The target is a thioredoxin domain-containing protein from Sphaeropleales.

Target sequence: MSAPLRCAHVTVPYTELEAGIEKLDRLPPPRYVVFTADPDPATGLPWCPDCVRALPAVRRTMEAQGAALLEVGVGQRADWKGNAAHPCRTDPRFNVGGVPTLVHWKGGEEAGEKLGAELENAASPEEAVAVVAKFILDTSGK

Starting minibinder sequence: NLENYSPEFQREYAAFQRAVRPVMRRRYQRKRRRQGRNGVDEAELRRIVDEELEKLFPIFARINQ

Predicted complex (target, then binder):
């Protein structure tokens, strides 16, 4: 019987980002943070279509690699769109420009590389997996 | 080694390979533009894609097995 995949997955709203980071720091590397649109109450799916396409790929690939993942919901569309003062946009560790954004987390207070536009623009589930897998390969040894 | 997997897995991997190529092409083109160069050296791109696919295969296999 093969060993089960070891995956640690934490989800917090952006208002609890620091608590999420504290939990993530206690997990073994490699570590990642994904900023994503909250589920629309009417549909149960992220309000951002890019997140609907990409988030399954992020979760599946992190699970397959045994990578620690912190999901941070940026709130509803109204909390995010046009809000330059949003905490995730202004946080110097992340400076999130759009959702989804995937960030390598080195631990402590140190973020690494970010994956934004390629993840947002992935046209298929296969492309999203390819983009995420490549990102993990490039960053997991750092 | 790919031949040790089901026909369905092999078909899914072929689709994954097709998805990887445009990702690598776009990254290659962006890198060349930052270096002030244009176009695509197709032989170089093929080598890059082949090398990356070897690295990506174990991840793909874990997701789909």
């Amino acid at each position: 019987m093969s060993a089960p995949l070891r995956c640690a997955h934490v989800t917090v709203p952006y208002t609890e980002l620091e608590a999420g980071i504290e939990k993530l720091d206690r997990l073994p590397p490699p570590r990642y943070v994904v900023f994503t649109a909250d589920p629309d109450p009417a549909t149960g799916l992220p309000w951002c279509p890019d997140c609907v396409r990409a988030l399954p790929a992020v979760r599946r690939t992190m699970e397959a690699q045994g990578a620690a993942l912190l999901e941070v919901g940026v709130g509803q569309r109204a909390d995010w769109k046009g809000n330059a003062a949003h905490p995730c946009r202004t946080d110097p560790r992340f400076n999130v420009g759009g959702v989804p954004t995937l960030v390598h987390w080195k631990g402590g207070e140190e973020a690494g590389e970010k994956l934004g536009a390629e993840l947002e623009n992935a046209a298929s589930p296969e492309e999203a997996v390819a983009v995420v897998a490549k990102f993990i390969l490039d960053t997991s040894g750092k | 080694n790919l031949e040790n997997y089901s026909p369905e897995f092999q078909r899914e991997y072929a689709a994954f390979q097709r998805a990887v190529r445009p990702v690598m092409r776009r990254r290659y083109q962006r890198k060349r533009r930052r270096q002030g160069r244009n176009g695509v050296d197709e032989a170089e791109l093929r080598r890059i894609v082949d090398e990356e696919l070897e690295k990506l295969f174990p991840i793909f296999a874990r997701i789909n097995q």

All structures and binding outcomes are predictions drawn from modeled interfaces, not measurements.

The predicted binding call for N38D, G39T and I63L is a large loss against the parent sequence, which is the starting design until a mutant improves on it. Binder loop residues Asn38 and Gly39 make no lasting target contact, whereas Ile63 in helix 2 rests against target Arg60, Thr61 and Ala64. The mutant cannot be placed reliably, and no single change can be blamed.

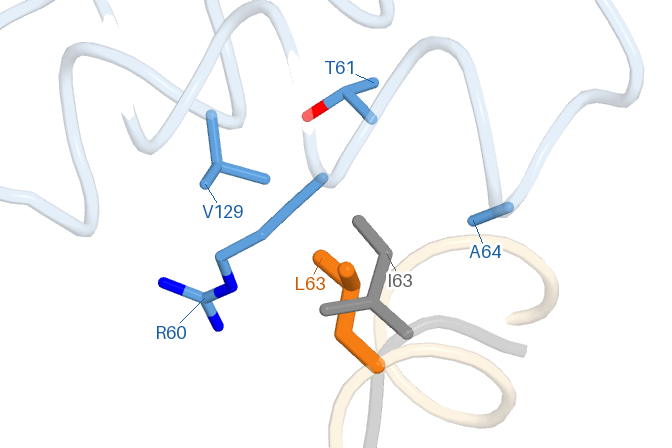
I63L beside target Arg60, Thr61 and Ala64, with the old side chain gray, the new one orange and target residues blue. Only one of the repeated predictions is pictured each time, with dashes for its possible hydrogen bonds; the text follows the consensus of the predictions, so the two can differ.

The expected effect of E52K with R62L is strongly unfavorable. In helix 2, Glu52 forms a salt bridge with target Lys134, and Arg62 hydrogen-bonds to target Gln65 and the Ala64 backbone. No dependable pose emerges; lysine may repel Lys134, and a leucine side chain cannot hydrogen-bond.

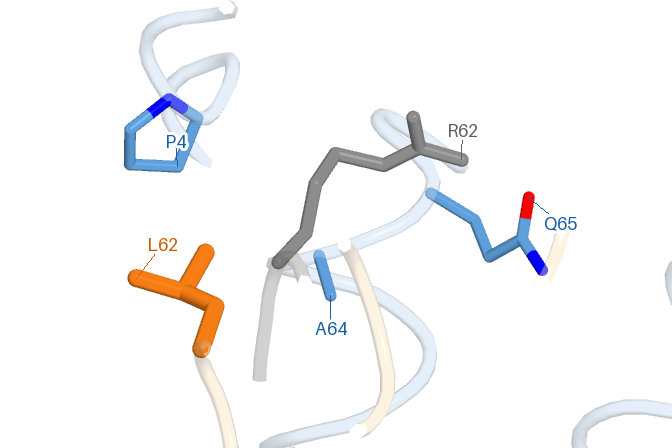
R62L beside target Ala64 and Gln65.

Carrying L56V, the binder is predicted to bind worse than the parent sequence. Leu56 in helix 2 lies against target Ala133 and Leu137, while valine meets Ala130 in a shifted pose. Binder Arg26 loses its salt bridge to target Glu127, and binder Arg62 its packing against Ala64. Leucine's reach probably helps hold the helices in register.

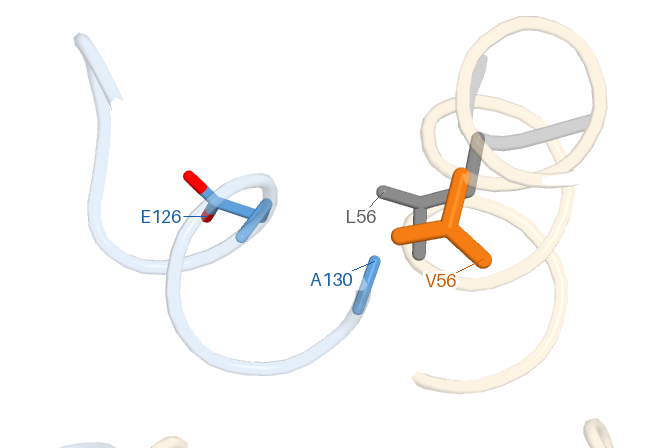
L56V near target Glu126 and Ala130, with the old binder superposed on the new pose.

With A19F and L56F, modeled binding comes out much weaker. Ala19 in helix 1 sits against target Glu126 and Glu127, and Leu56 against target Ala133 and Leu137. An aromatic ring could crowd either site, although the mutant gives no trustworthy structure to confirm this.

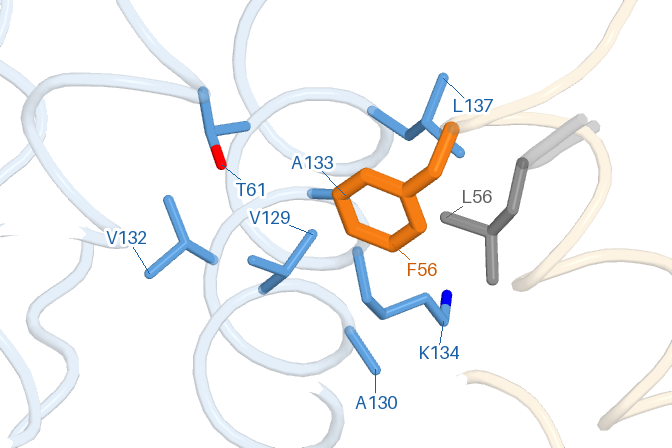
L56F overlaid on the parent pose, near target Ala133, Lys134 and Leu137.

For R62N alone, the computed call is a large loss. The binding mode becomes uncertain, suggesting that in this parent sequence the shorter, neutral asparagine cannot replace arginine's interactions with target Ala64 and Gln65.

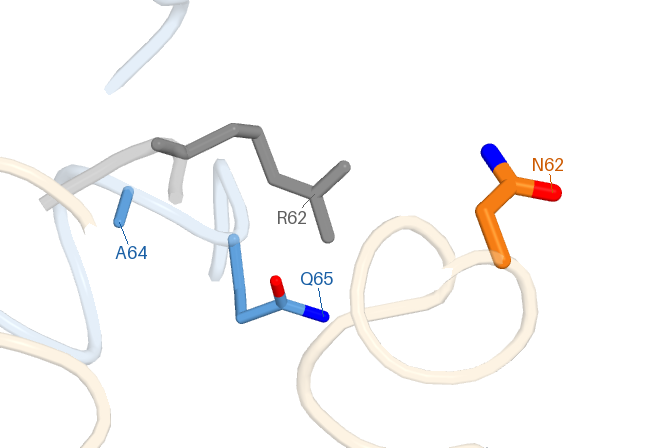
R62N overlaid on the parent pose, beside target Ala64 and Gln65.

R27W with R62H has a strongly unfavorable predicted effect. Arg27 in helix 1 forms salt bridges with target Glu118 and Asp138, despite lying near the positive Lys134. Tryptophan adds bulk and cannot form these pairs, while histidine may miss the hydrogen bonds of binder Arg62. The pose is unresolved, and the two effects cannot be separated.

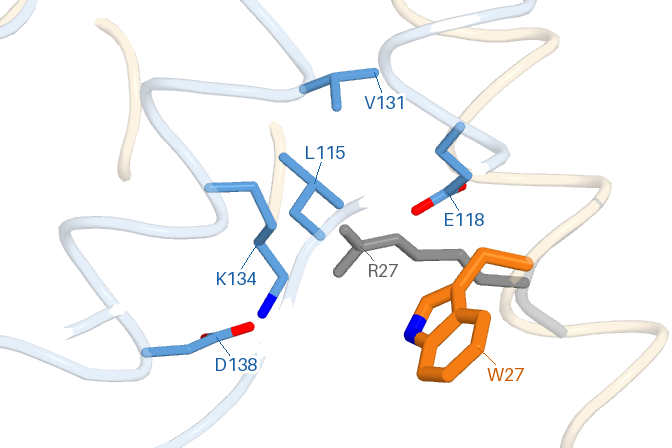
R27W overlaid on the parent pose, near target Glu118, Lys134 and Asp138.

Carrying F16M, E52L and K55R, the binder is expected to bind far worse. Phe16 in helix 1 covers target Val129 and Ala130; in helix 2, Glu52 pairs with target Lys134 and Lys55 grazes target Leu137. Losing the ring or the salt bridge could explain why no convincing complex forms.

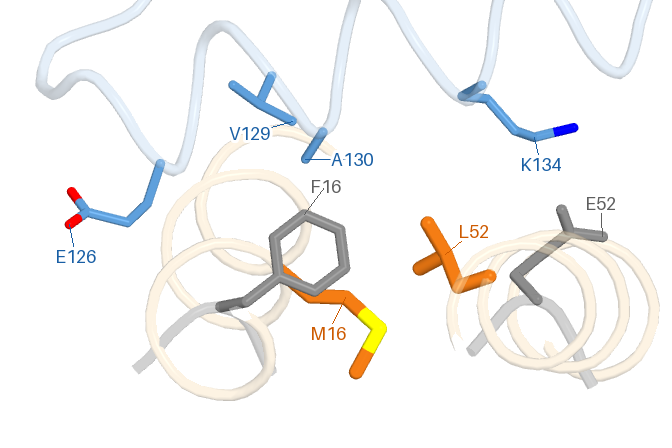
F16M and E52L overlaid on the parent pose, near target Val129, Ala130 and Lys134.

With R62W, I63Q and N64G, predicted binding is much weaker, and the pose is uncertain. At this end of helix 2, Arg62 and Ile63 both meet target Ala64, while Asn64 has no steady partner. Lost arginine hydrogen bonds, a polar group at a packing site and helix fraying by glycine may each contribute.

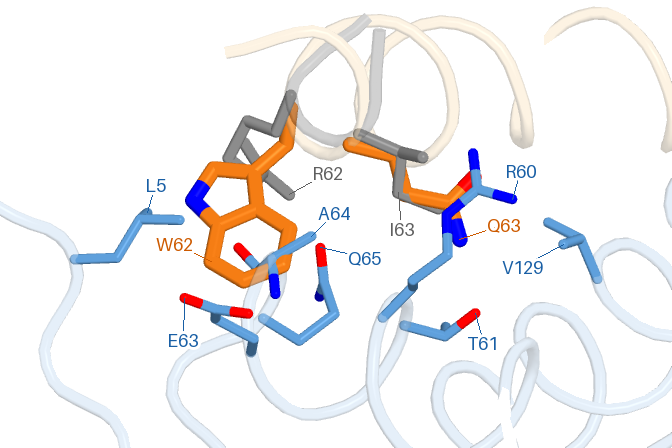
I63Q and R62W overlaid on the parent pose, near target Arg60, Thr61, Ala64 and Gln65.

The predicted call for A15V with P22L is a gain, and this mutant becomes the parent sequence. Neither helix 1 position had a steady target contact; now Val15 packs against target Glu126 and Leu22 brushes Glu127. Binder Phe16 also reaches target Ala133, and hydrogen bonds appear from Ile59 to target Gln65, through backbone, and from Asn64 to target Arg60. Binder Val23 loses its contact with Glu127, and Arg62 its hydrogen bond to Gln65. Valine adds nonpolar surface and removing proline may regularize the helix, but neither change is tested alone.

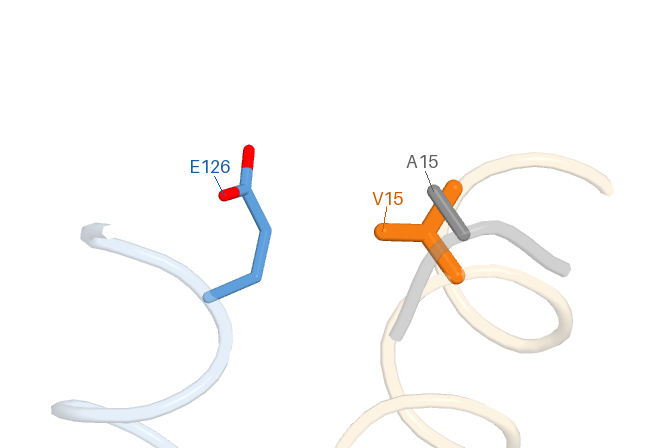
A15V beside target Glu126.

The modeled effect of V15K, F16Y and A19K is strongly unfavorable. Binder Val15 and Ala19 both touch target Glu126, and Phe16 lies over target Val129, Ala130 and Ala133. Although lysines complement the nearby acid, no reliable pose results. They may fit poorly, or the tyrosine hydroxyl may be costly to bury.

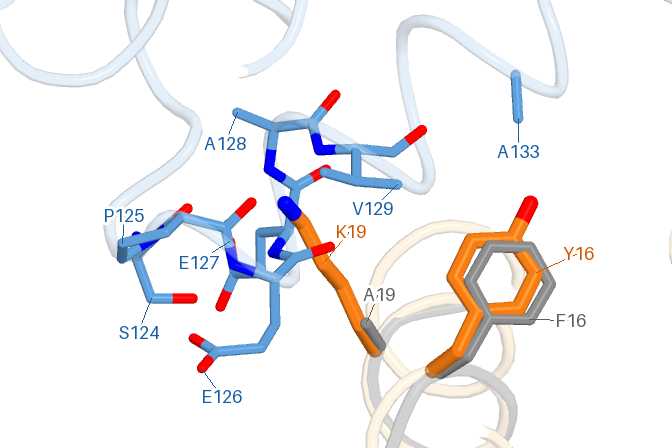
F16Y and A19K overlaid on the parent pose, near target Glu126, Glu127, Val129 and Ala133.

Carrying R26W and L56E, the binder is predicted to bind far worse, with no settled placement. The changes remove the charge that pairs Arg26 with target Glu127 and put a carboxylate where leucine meets target Ala133 and Leu137. Either mismatch could be responsible.

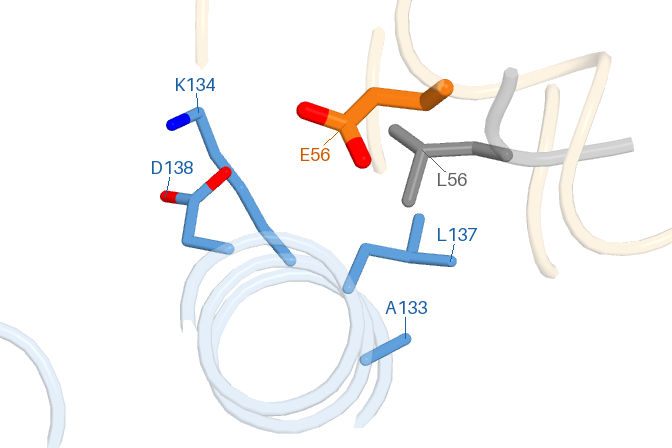
L56E near target Ala133, Lys134, Leu137 and Asp138.

With F16I, computed binding comes out much weaker, and the binder cannot be positioned with confidence. Hydrophobicity alone appears insufficient here: the shorter, branched isoleucine probably cannot span target Val129, Ala130 and Ala133 as the flat ring does.

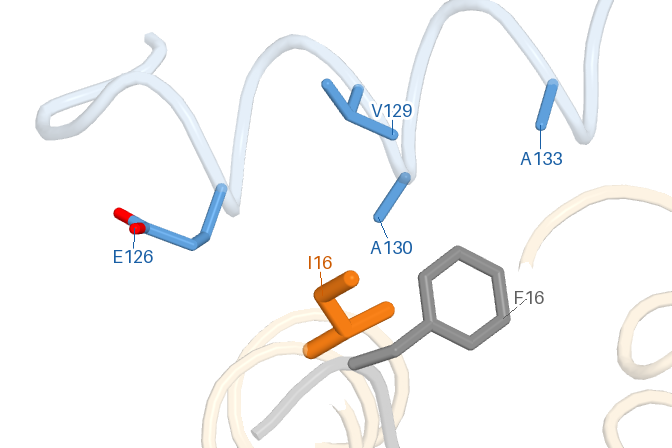
F16I beside target Val129, Ala130 and Ala133.

The modeled call for I59E is a large loss. Ile59 in helix 2 nestles among target Gln65, Ala133 and Leu137. The mutant lacks a credible pose, plausibly because glutamate would have to shed water in a largely nonpolar site.

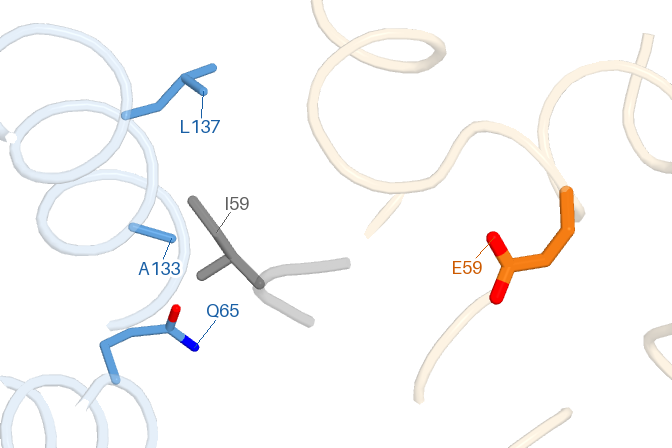
I59E overlaid on the parent pose, among target Gln65, Ala133 and Leu137.

Together, R27K, L56I and I63V have a strongly unfavorable predicted effect. In the parent sequence, Arg27 bridges target Glu118 and Asp138, Leu56 meets target Ala133 and Leu137, and Ile63 meets target Arg60, Thr61 and Ala64. Charge and hydrophobic character are preserved, yet the complex is poorly defined, suggesting that length or branching matters at one or more of these sites.

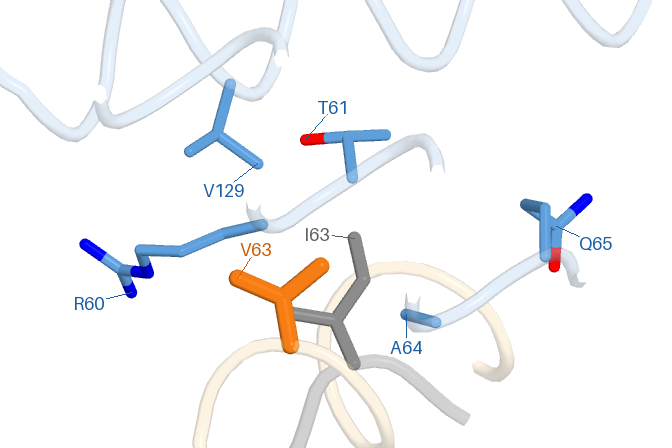
I63V beside target Arg60, Thr61 and Ala64.

Carrying K31E, the binder is expected to bind better, and the change enters the parent sequence. Neither residue at this helix 1 position steadily touches the target, so contacts do not explain the gain. Glutamate might stabilize this arginine-rich stretch of the binder.

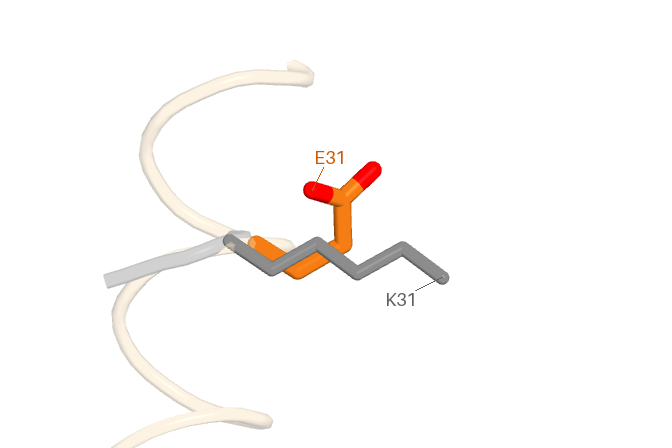
K31E, with no target residue near enough to be drawn.

With R27S, R62N and I63L, predicted binding comes out stronger, and all three changes are kept. Ser27 hydrogen-bonds to target Glu118, giving up arginine's salt bridges but also removing a positive charge near target Lys134. Asn62 retains packing against target Ala64 and a hydrogen bond to Gln65, which Arg62 has regained in the parent sequence. Leu63 preserves isoleucine's packing and adds a backbone hydrogen bond to target Arg60. Binder Val23 recovers target Glu127, while Phe16 leaves target Ala130. Because R62N alone was a large predicted loss, and I63L belonged to another, their effects probably depend on the surrounding sequence; no single change can take the credit.

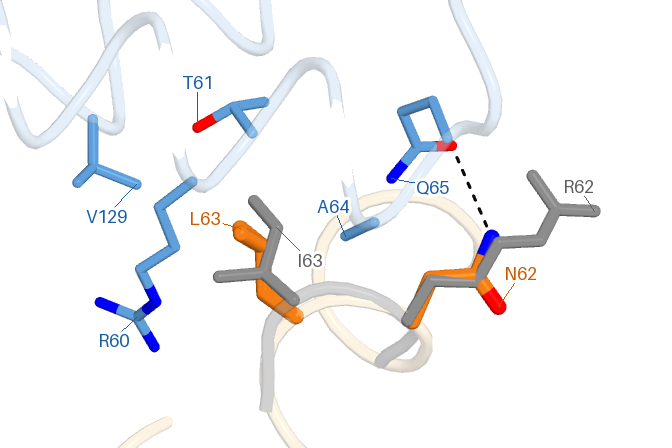
I63L and R62N beside target Arg60, Thr61, Ala64 and Gln65.

The best design combines A15V, P22L, R27S, K31E, R62N and I63L. Its interface is confidently modeled, and it is predicted to bind far better than the start.

Final sequence: NLENYSPEFQREYAVFQRAVRLVMRRSYQRERRRQGRNGVDEAELRRIVDEELEKLFPIFANLNQ

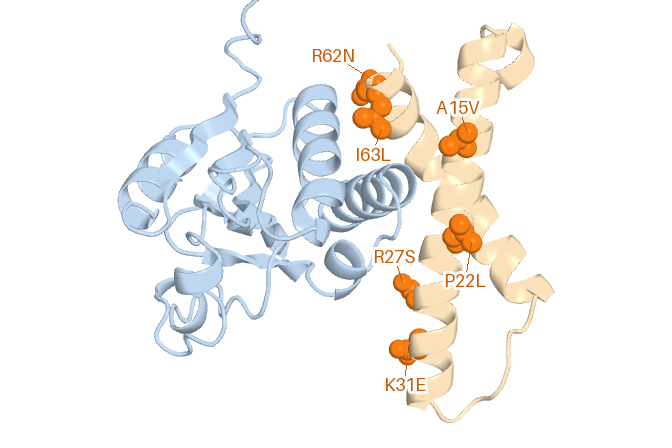
The final complex, with the target pale blue, the binder pale orange and side chains that differ from the start as orange spheres.

The predictions favor a nonpolar center in which binder Phe16, Leu56 and Ile59 cover target Val129, Ala133 and Leu137, with a phenyl ring at 16 and full-sized aliphatic side chains at 56 and 59. Compact Val15 and Ala19, together with Val23 and Met24, extend the packing along helix 1. Complementary charges surround this center: binder Arg26, Arg30 and Glu52 pair with target Glu127, Glu118 and Lys134, respectively. Binder positions 27 and 62 suit hydrogen-bonding side chains directed at target Glu118 and Gln65, and position 63 an aliphatic one, although Ser27, Asn62 and Leu63 are supported only as a set. The models argue against placing charge in the nonpolar center or shortening its side chains and, less directly, against bulky replacements at 19, 26, 27 and 62 or removal of the acid at 52.